# Side-chain swaps in an antibody Fv against mouse histone H1.9

The target was the H15 domain of mouse histone H1.9, a member of the linker histone family. The site was a largely helical surface where basic side chains bordered a leucine-rich patch.

Target sequence: RKPTMSYVILKTLADKRVHNCVSLATLKKAVSITGYNMTHNTWRFKRVLQNLLDKGMIMHVTCCKGASGSLCLCK

Starting Fv: VH: QVQLVQSGAEVKKPGASVKVSCKASGYTFTNYAIHWVRQAPGQGLEWMGYIDPALDEIKYNEKFKGKATMTSDTSASTAYMELSSLRSDDTAVYYCARAKSIFTSELAYWGQGTTVTVSS VL: DIVMTQSPSTLSASVGDRVTITCKASQSISIYLAWYQQKPGKAPKLLISDATKLQSGVPSRFSGSGSGTEFTLTISSLQPDDFATYFCQQYDDELATFGQGTKLEIK

This is the structural model for those sequences.
């Protein structure tokens, strides 16, 4: 019985051992580890993320990592 | 202000190729996908696909696989679409566009269009 | 694949008329439907997202309704600036499928 993508995303962002802001790749990995096939579920993952953004439950920033910034999501 | 500025009109012979550019400004280029939409003369809009730097993902409409190749240069905030083996029915206006939201496909921002004419 | 069908293909109307354009999806797309206006030689302009959400700067005479498989765009009192071609577009899946368009002409 795997948790919803929404729950996994929010739990990952609330984890005190991980910063409040994490890369999109980290979130995708967290969802994949719970048993979602991310090759076939990227569209669904995008929809869940956009829903959380629209509700104001998460926000986005640019993470400066290495040579260029990347999209990060924050609680 | 979000802006998408495309390269100029092209006239090509059948069998040639063309590469259309789309320079983005006014936002963080790597956060949003760039979509490509075609419109043949007097015809409707056809979605061709997108390139999404945030997810490192390229998706093609099946109709344009093998015809279109989408790339980007993130250091130049520029997306490209190359059309190969041009035929007369590839004559169209080609638009680049960006969605309103990070993870959706309702296209709020459009380039001015690039007319590609293929004639013998 | 989701197919988007608009009706009518061409609509003749006068300034001041109420106009309705319909878009049908071949399967449910929930609310994930956008409407665009396009004038000759110009890029399309997004009018409405999520079936009903009017975009900033779009006149309030434009409205959208529907969910599931049937959607409508309504112009409550047609203005000269509104003579154009209108497209619907679904974004419920990874593909961004457009309807074939409705040309709104002056009667």
């Amino acid at each position: 019985r795997k948790p919803t993508m929404s729950y996994v995303i929010l739990k990952t962002l609330a984890d005190k051992r991980v910063h409040n802001c994490v890369s999109l790749a980290t979130l995708k990995k967290a969802v994949s580890i719970t048993g979602y096939n991310m090759t076939h579920n990227t569209w669904r993952f995008k929809r869940v993320l956009q829903n959380l953004l629209d509700k104001g439950m998460i926000m986005h920033v640019t993470c400066c990592k290495g040579a260029s910034g990347s999209l990060c999501l924050c609680k | 202000q979000v802006q998408l500025v495309q390269s100029g009109a092209e006239v090509k012979k059948p069998g040639a190729s063309v590469k259309v550019s789309c320079k983005a400004s006014g936002y963080t280029f790597t956060n949003y996908a760039i979509h490509w939409v075609r419109q043949a003369p007097g015809q409707g809009l056809e979605w061709m696909g997108y390139i999404d730097p945030a997810l490192d993902e390229i998706k093609y409409n099946e109709k344009f696989k093998g015809k279109a190749t989408m790339t980007s240069d993130t250091s130049a905030s520029t997306a490209y679409m190359e059309l190969s083996s041009l035929r007369s029915d590839d004559t169209a206006v080609y638009y680049c566009a960006r969605a309103k939201s990070i993870f959706t496909s309702e296209l709020a921002y459009w380039g001015q269009g690039t007319t590609v004419t293929v004639s013998s | 694949d989701i197919v988007m069908t608009q009706s009518p293909s061409t609509l003749s109307a006068s300034v001041g008329d109420r106009v309705t354009i319909t878009c049908k999806a071949s399967q449910s797309i929930s609310i994930y439907l956008a409407w665009y206006q396009q004038k000759p030689g110009k890029a399309p302009k997004l009018l409405i997202s999520d079936a009903t959400k009017l975009q900033s700067g779009v006149p309030s005479r434009f409205s959208g309704s529907g969910s599931g498989t049937e959607f409508t765009l309504t112009i409550s009192s047609l203005q000269p600036d509104d003579f154009a071609t209108y497209f619907c577009q679904q974004y419920d899946d990874e593909l961004a499928t457009f309807g074939q368009g409705t040309k709104l002409e002056i009667k």

Numbering ran sequentially along each chain, without an antibody numbering scheme. All structures and outcomes were computed, and none was measured in an experiment.

In the starting model, heavy-chain CDR-H3 covered the leucine patch and target Gln50, CDR-H2 surrounded target Lys46, and the light chain met target Arg47. Each candidate was built from and compared with the incumbent, the best design up to that point.

## Heavy-chain p.Leu55Phe and p.Ser101Glu, light-chain p.Tyr32Ala

Heavy-chain Leu55 (CDR-H2) lay against target Leu24 and Lys46, heavy-chain Ser101 (CDR-H3) against target Gln50, and light-chain Tyr32 (CDR-L1) against target Arg47. The candidate ranked about level with the incumbent and was not kept.

The phenylalanine also reached target Phe45, but the alanine lost Arg47 and the glutamate sat near the like charge of target Asp54. Gains and losses may have cancelled.

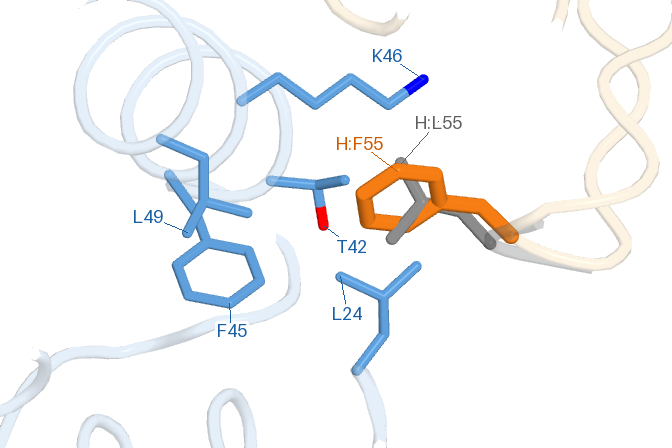
Heavy-chain p.Leu55Phe, with the old side chain gray, the new one orange, and target Leu24, Phe45 and Lys46 among the residues in blue. The close-ups each come from a single predicted structure, whose polar contacts are dashed; a bond that most other predictions lack is treated as absent in the text.

## Heavy-chain p.Asn31Met and p.Asp52Gln

Asn31 in CDR-H1 touched target Leu71, and Asp52 in CDR-H2 formed a salt bridge with target Lys46. Predicted binding was weaker, so the incumbent stayed.

Methionine spread over target Leu24, His60, Gly69 and Leu71, while glutamine offered Lys46 only a hydrogen bond. The added contact perhaps failed to repay the lost charge pair, though neither swap was tested alone.

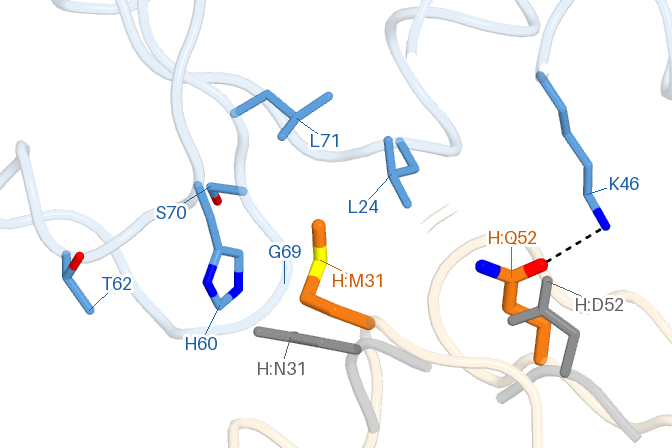
Heavy-chain p.Asn31Met and p.Asp52Gln with target Leu24, Lys46, His60 and Leu71.

## Heavy-chain p.Phe103Ala, light-chain p.Tyr32Asp and p.Asp92Gln

Heavy-chain Phe103 (CDR-H3) nestled among target Leu24, Lys46, Leu49, Gln50, Leu53 and Leu71. Light-chain Tyr32 leaned on target Arg47, which was salt-bridged to light-chain Asp92 (CDR-L3). This candidate ranked far worse and was dropped.

The Fv could not be placed reliably, leaving its new contacts unknown. Removing a large ring from the hydrophobic patch was a plausible cause, but the light-chain swaps could have contributed.

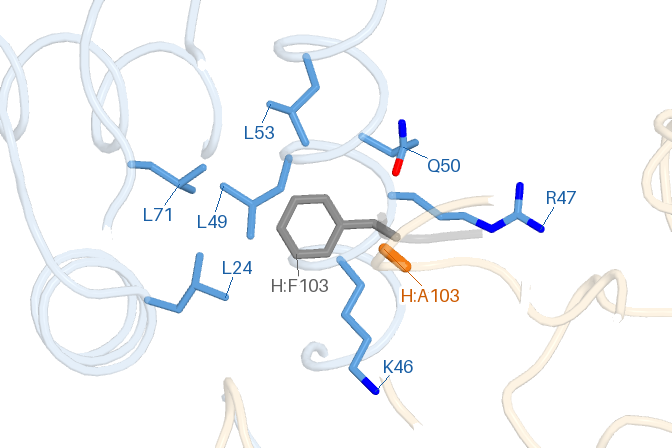
Heavy-chain p.Phe103Ala with target Leu24, Leu49, Leu53 and Leu71.

## Heavy-chain p.Ala54Glu and p.Leu55Phe

In CDR-H2, Ala54 grazed target Leu24 and Leu71, while Leu55 contacted target Leu24 and Lys46. Predicted affinity was essentially unchanged, and the incumbent stood.

Glutamate hydrogen-bonded to target Ser70 and the Leu71 backbone, and phenylalanine added target Thr42 and Phe45. Heavy-chain Tyr50 lost its hydrogen bond to Lys46, which, along with the cost of desolvating a carboxylate, may have offset those gains.

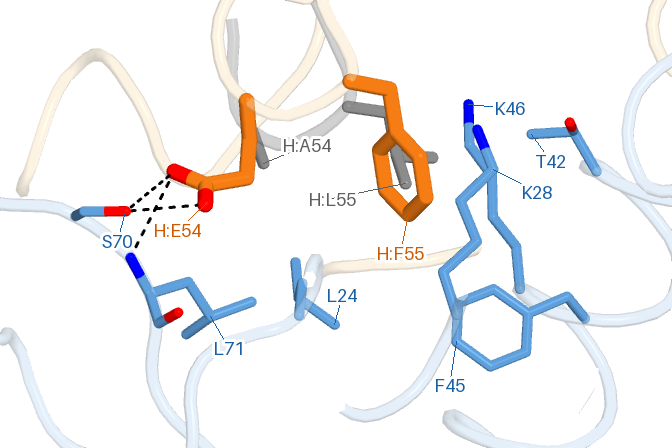
Heavy-chain p.Leu55Phe and p.Ala54Glu with target Leu24, Phe45, Ser70 and Leu71.

## Heavy-chain p.Phe103Met, light-chain p.Tyr32Trp and p.Asp92Tyr

Heavy-chain Phe103 occupied the leucine patch, and both light-chain residues engaged target Arg47. Together the swaps were predicted to weaken binding greatly, and none was retained.

No dependable model of the complex emerged. Flexible methionine may have been a poor substitute for a flat ring, or the two enlarged light-chain residues may have crowded each other.

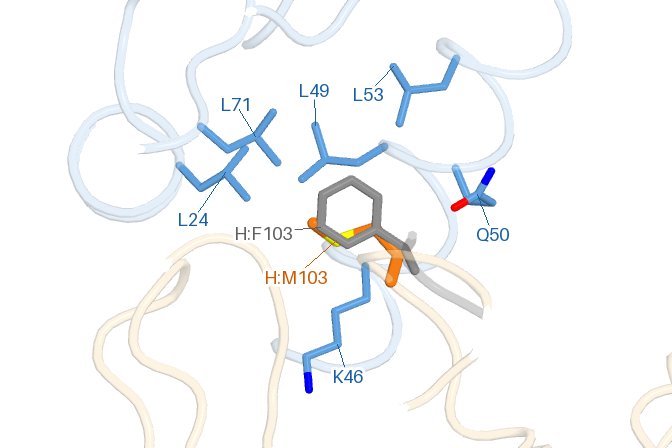
Heavy-chain p.Phe103Met with target Leu24, Leu49, Gln50 and Leu53.

## Heavy-chain p.Ile102Ala, light-chain p.Asp92Tyr

Heavy-chain Ile102 (CDR-H3) touched target His60 and Leu71 and made a backbone hydrogen bond to target Gln50. Light-chain Asp92 paired with target Arg47. The ranking hardly moved, leaving the incumbent in place.

Alanine kept only the backbone bond. Tyrosine gave up the salt bridge but lay against target Trp43 and Arg47, and light-chain Tyr32 gained a hydrogen bond to that arginine. Neither original side chain appeared indispensable when other contacts could compensate.

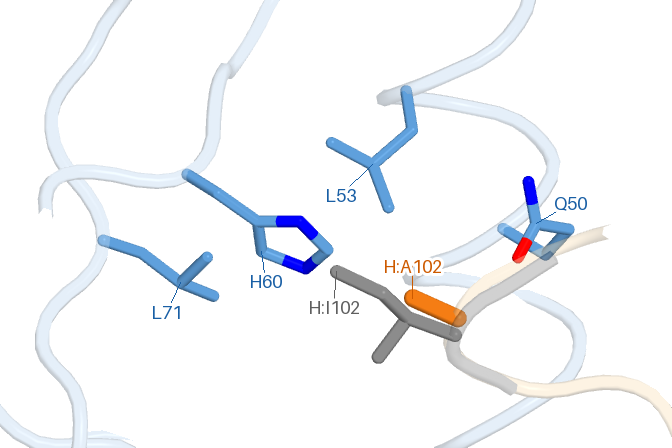
Heavy-chain p.Ile102Ala with target Gln50, Leu53, His60 and Leu71.

## Heavy-chain p.Ser101Val, light-chain p.Glu94Trp

Heavy-chain Ser101 rested on target Gln50, and light-chain Glu94 (CDR-L3) skimmed target Trp43. Predicted binding stayed about the same, so neither swap went forward.

Valine still met Gln50, and tryptophan settled against Trp43. Extra hydrophobic bulk at these positions seemed to bring little.

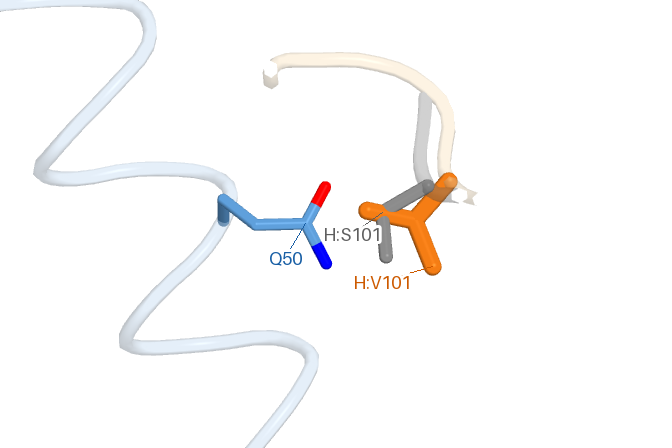
Heavy-chain p.Ser101Val with target Gln50.

## Heavy-chain p.Ala54Leu and p.Asp56Gly, light-chain p.Asp92Asn

Heavy-chain Ala54 brushed target Leu24 and Leu71, its CDR-H2 neighbor Asp56 had no lasting target contact, and light-chain Asp92 held target Arg47. The result was roughly a tie with the incumbent, which remained.

Leucine made fuller contact with both target leucines, glycine stayed clear, and asparagine made a backbone hydrogen bond to target Trp43. The Arg47 salt bridge disappeared, as did the one between heavy-chain Asp52 and target Lys46, possibly cancelling the better packing.

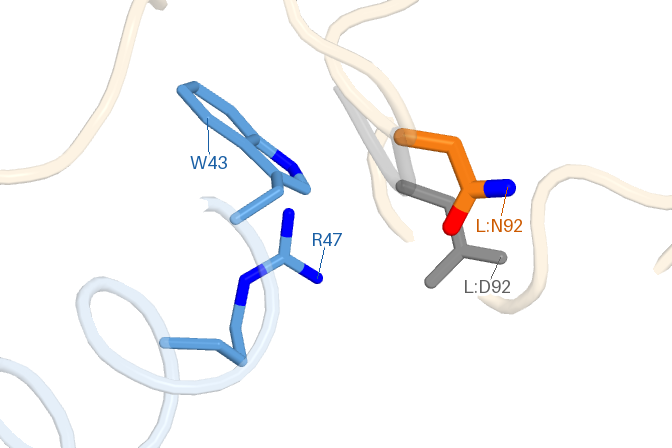
Light-chain p.Asp92Asn with target Trp43 and Arg47.

## Heavy-chain p.Asn31Asp and p.Phe103Tyr, light-chain p.Asp93Ser

Heavy-chain Asn31 met target Leu71, heavy-chain Phe103 filled the leucine patch, and light-chain Asp93 (CDR-L3) scarcely reached target Arg47. Predicted affinity decreased, and the candidate was set aside.

Tyrosine hydrogen-bonded to target His60 but left target Leu24 and Leu71. The new aspartate only grazed Leu71, and the serine only grazed target Trp43. Thinner hydrophobic contact and loss of the salt bridge from heavy-chain Asp52 to target Lys46 may have explained the decline.

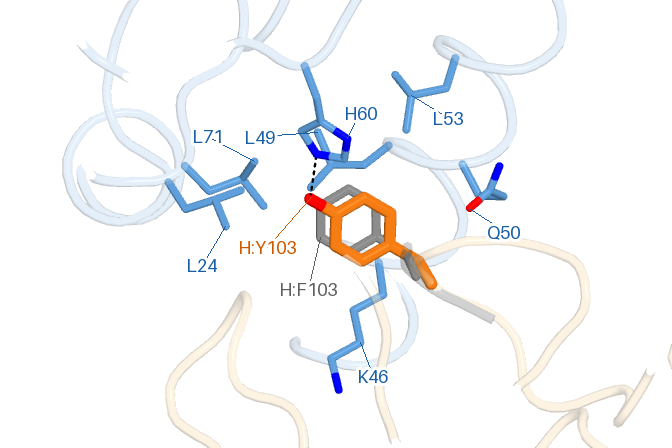
Heavy-chain p.Phe103Tyr with target Leu24, Gln50, His60 and Leu71.

## Heavy-chain p.Leu55Phe and p.Phe103Tyr, light-chain p.Asp93Ser

Heavy-chain Leu55 and Phe103 both touched target Leu24 and Lys46, while light-chain Asp93 lay at the fringe of target Arg47. This combination ranked better and became the incumbent.

Tyrosine again bonded to target His60, this time keeping Leu24, and the new phenylalanine added target Thr42 and Phe45. The heavy-chain Asp52 salt bridge survived. The contrast with the previous candidate could have come from adding heavy-chain Phe55, retaining heavy-chain Asn31, or both.

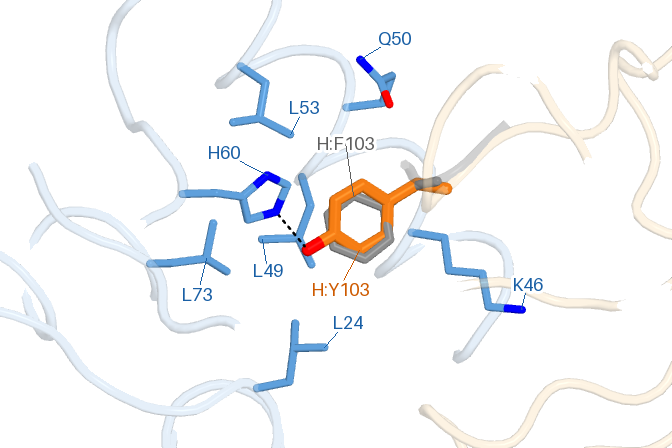
Heavy-chain p.Phe103Tyr with target Leu24, Lys46, Leu53 and His60.

## Heavy-chain p.Lys100Leu, p.Ser101Lys and p.Ile102Leu

In the incumbent's CDR-H3, Lys100 made no consistent target contact, Ser101 lightly touched target Gln50, and Ile102 rested on target Leu71. Predicted affinity increased, and all three swaps were carried forward.

Heavy-chain Lys101 ran along Gln50 and formed a salt bridge with target Asp54. Heavy-chain Leu102 met target His60 and made a backbone hydrogen bond to Gln50, while heavy-chain Tyr103 lost His60 and heavy-chain Leu100 stayed uninvolved. The charge pair, unavailable to serine, valine or glutamate, was a likely contributor, although no candidate isolated it.

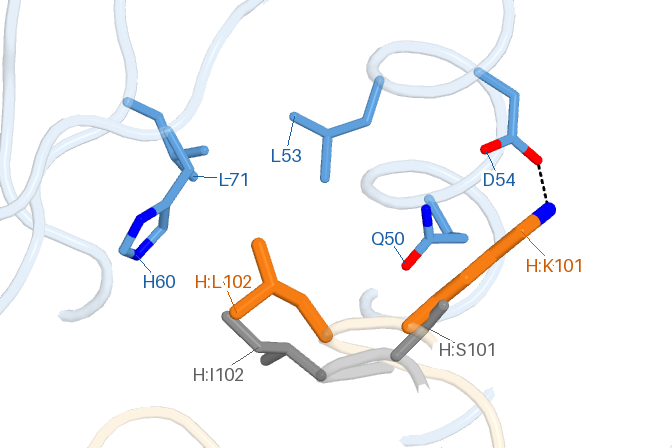
Heavy-chain p.Ile102Leu and p.Ser101Lys with target Gln50, Asp54, His60 and Leu71.

## Heavy-chain p.Phe55Leu and p.Tyr103Phe

Both swaps restored starting residues. Heavy-chain Phe55 had covered target Leu24, Thr42, Phe45 and Lys46, and heavy-chain Tyr103 had contacted target Lys46, Leu49, Gln50 and Leu53. Predicted binding was slightly stronger, making this the incumbent.

The restored phenylalanine recovered target Leu24 and Leu71, while the leucine gave up only Thr42. With its bond to target His60 already gone, the tyrosine hydroxyl had probably offered little in such nonpolar surroundings.

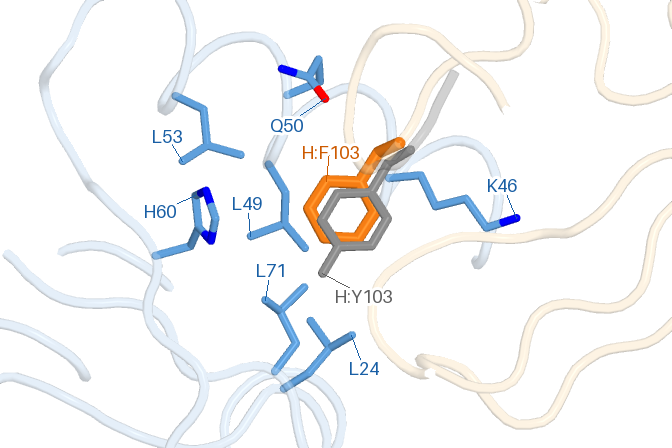
Heavy-chain p.Tyr103Phe with target Leu24, Leu53, His60 and Leu71.

## Heavy-chain p.Phe103Trp, light-chain p.Tyr32Gln

Heavy-chain Phe103 sat among the target leucines, and light-chain Tyr32 flanked target Arg47. The pair of swaps ranked worse and was discarded.

Tryptophan extended to target Leu73, but heavy-chain Asp52 lost its salt bridge, and heavy-chain Leu55 and Leu102 lost target Phe45 and Leu71, respectively. Glutamine hardly reached Arg47. The larger ring may have displaced its neighbors, though the light-chain swap could also have mattered.

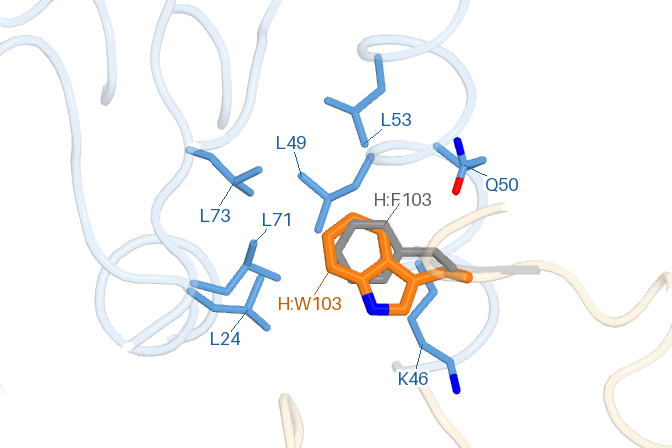
Heavy-chain p.Phe103Trp with target Leu24, Lys46, Leu71 and Leu73.

## Heavy-chain p.Thr104Leu, light-chain p.Glu94Lys

Heavy-chain Thr104 (CDR-H3) contacted target Gln50, and light-chain Glu94 now lay against target Trp43. A slight decrease in predicted affinity left the incumbent unchanged.

Both replacements kept those partners, but light-chain Asp92 lost a backbone hydrogen bond to Trp43. Adding positive charge near a basic surface may also have cost a little.

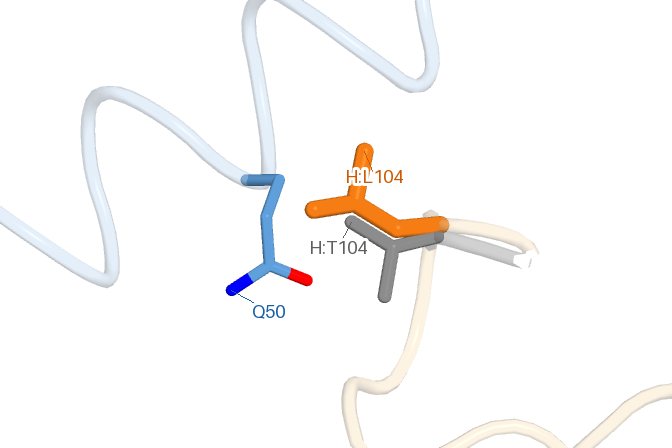
Heavy-chain p.Thr104Leu with target Gln50.

## Heavy-chain p.Thr30Met, light-chain p.Tyr32Glu and p.Glu94Met

Heavy-chain Thr30 (CDR-H1) grazed target Gly69, while light-chain Tyr32 and Glu94 rested on target Arg47 and Trp43, respectively. These swaps were predicted to weaken binding and were not adopted.

The new glutamate formed a salt bridge with Arg47, the light-chain methionine kept Trp43, and the heavy-chain methionine remained peripheral. Heavy-chain Leu102 lost target Leu71. The contacts did not clearly explain the result.

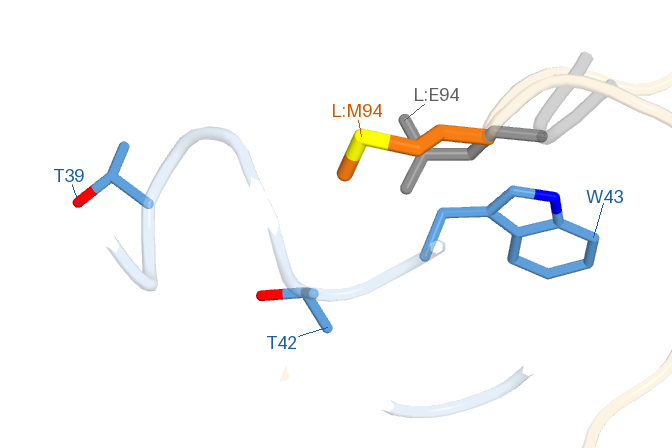
Light-chain p.Glu94Met with target Thr39, Thr42 and Trp43.

## The final design

The overall best came from heavy-chain p.Phe55Leu and p.Tyr103Phe. It ranked far better than the start, with a confidently modelled interface. Its net changes were heavy-chain p.Lys100Leu, p.Ser101Lys and p.Ile102Leu, plus light-chain p.Asp93Ser.

Final Fv: VH: QVQLVQSGAEVKKPGASVKVSCKASGYTFTNYAIHWVRQAPGQGLEWMGYIDPALDEIKYNEKFKGKATMTSDTSASTAYMELSSLRSDDTAVYYCARALKLFTSELAYWGQGTTVTVSS VL: DIVMTQSPSTLSASVGDRVTITCKASQSISIYLAWYQQKPGKAPKLLISDATKLQSGVPSRFSGSGSGTEFTLTISSLQPDDFATYFCQQYDSELATFGQGTKLEIK

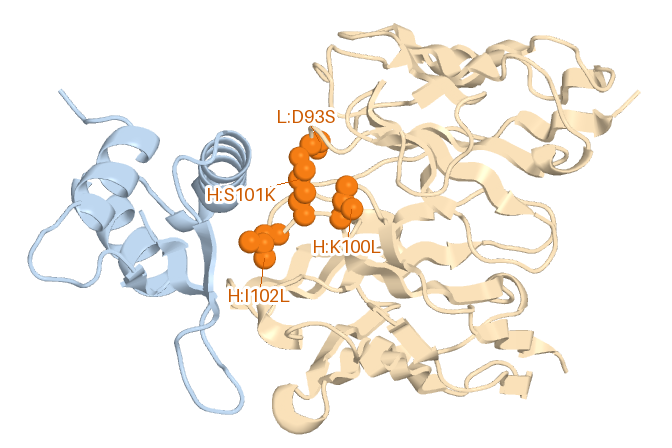
The final complex, with the target pale blue, the Fv pale orange and side chains differing from the start as orange spheres.

## What this target wanted from a binder

The predictions favored phenylalanine at heavy-chain 103, seated among target Leu24, Leu49, Leu53 and Leu71, with tyrosine acceptable in some combinations. Beside it they favored heavy-chain Leu100, Lys101 and Leu102 as a set, with the lysine paired to target Asp54 and the loop backbone bonded to target Gln50.

Around target Lys46, the preferred arrangement was acidic heavy-chain Asp52 and Glu57, hydrogen-bonding heavy-chain Tyr50, and a hydrophobic residue at heavy-chain 55. Light-chain Tyr32, Asp92 and Glu94 covered target Arg47 and Trp43, although the latter two could be replaced in some candidates without a clear penalty.

The predictions disfavored candidates with alanine, methionine or tryptophan at heavy-chain 103, or glutamine at heavy-chain 52, and most that replaced light-chain Tyr32. All of those carried other swaps, so individual blame remained uncertain. Extra contacts at the rim were not enough to ensure stronger predicted binding.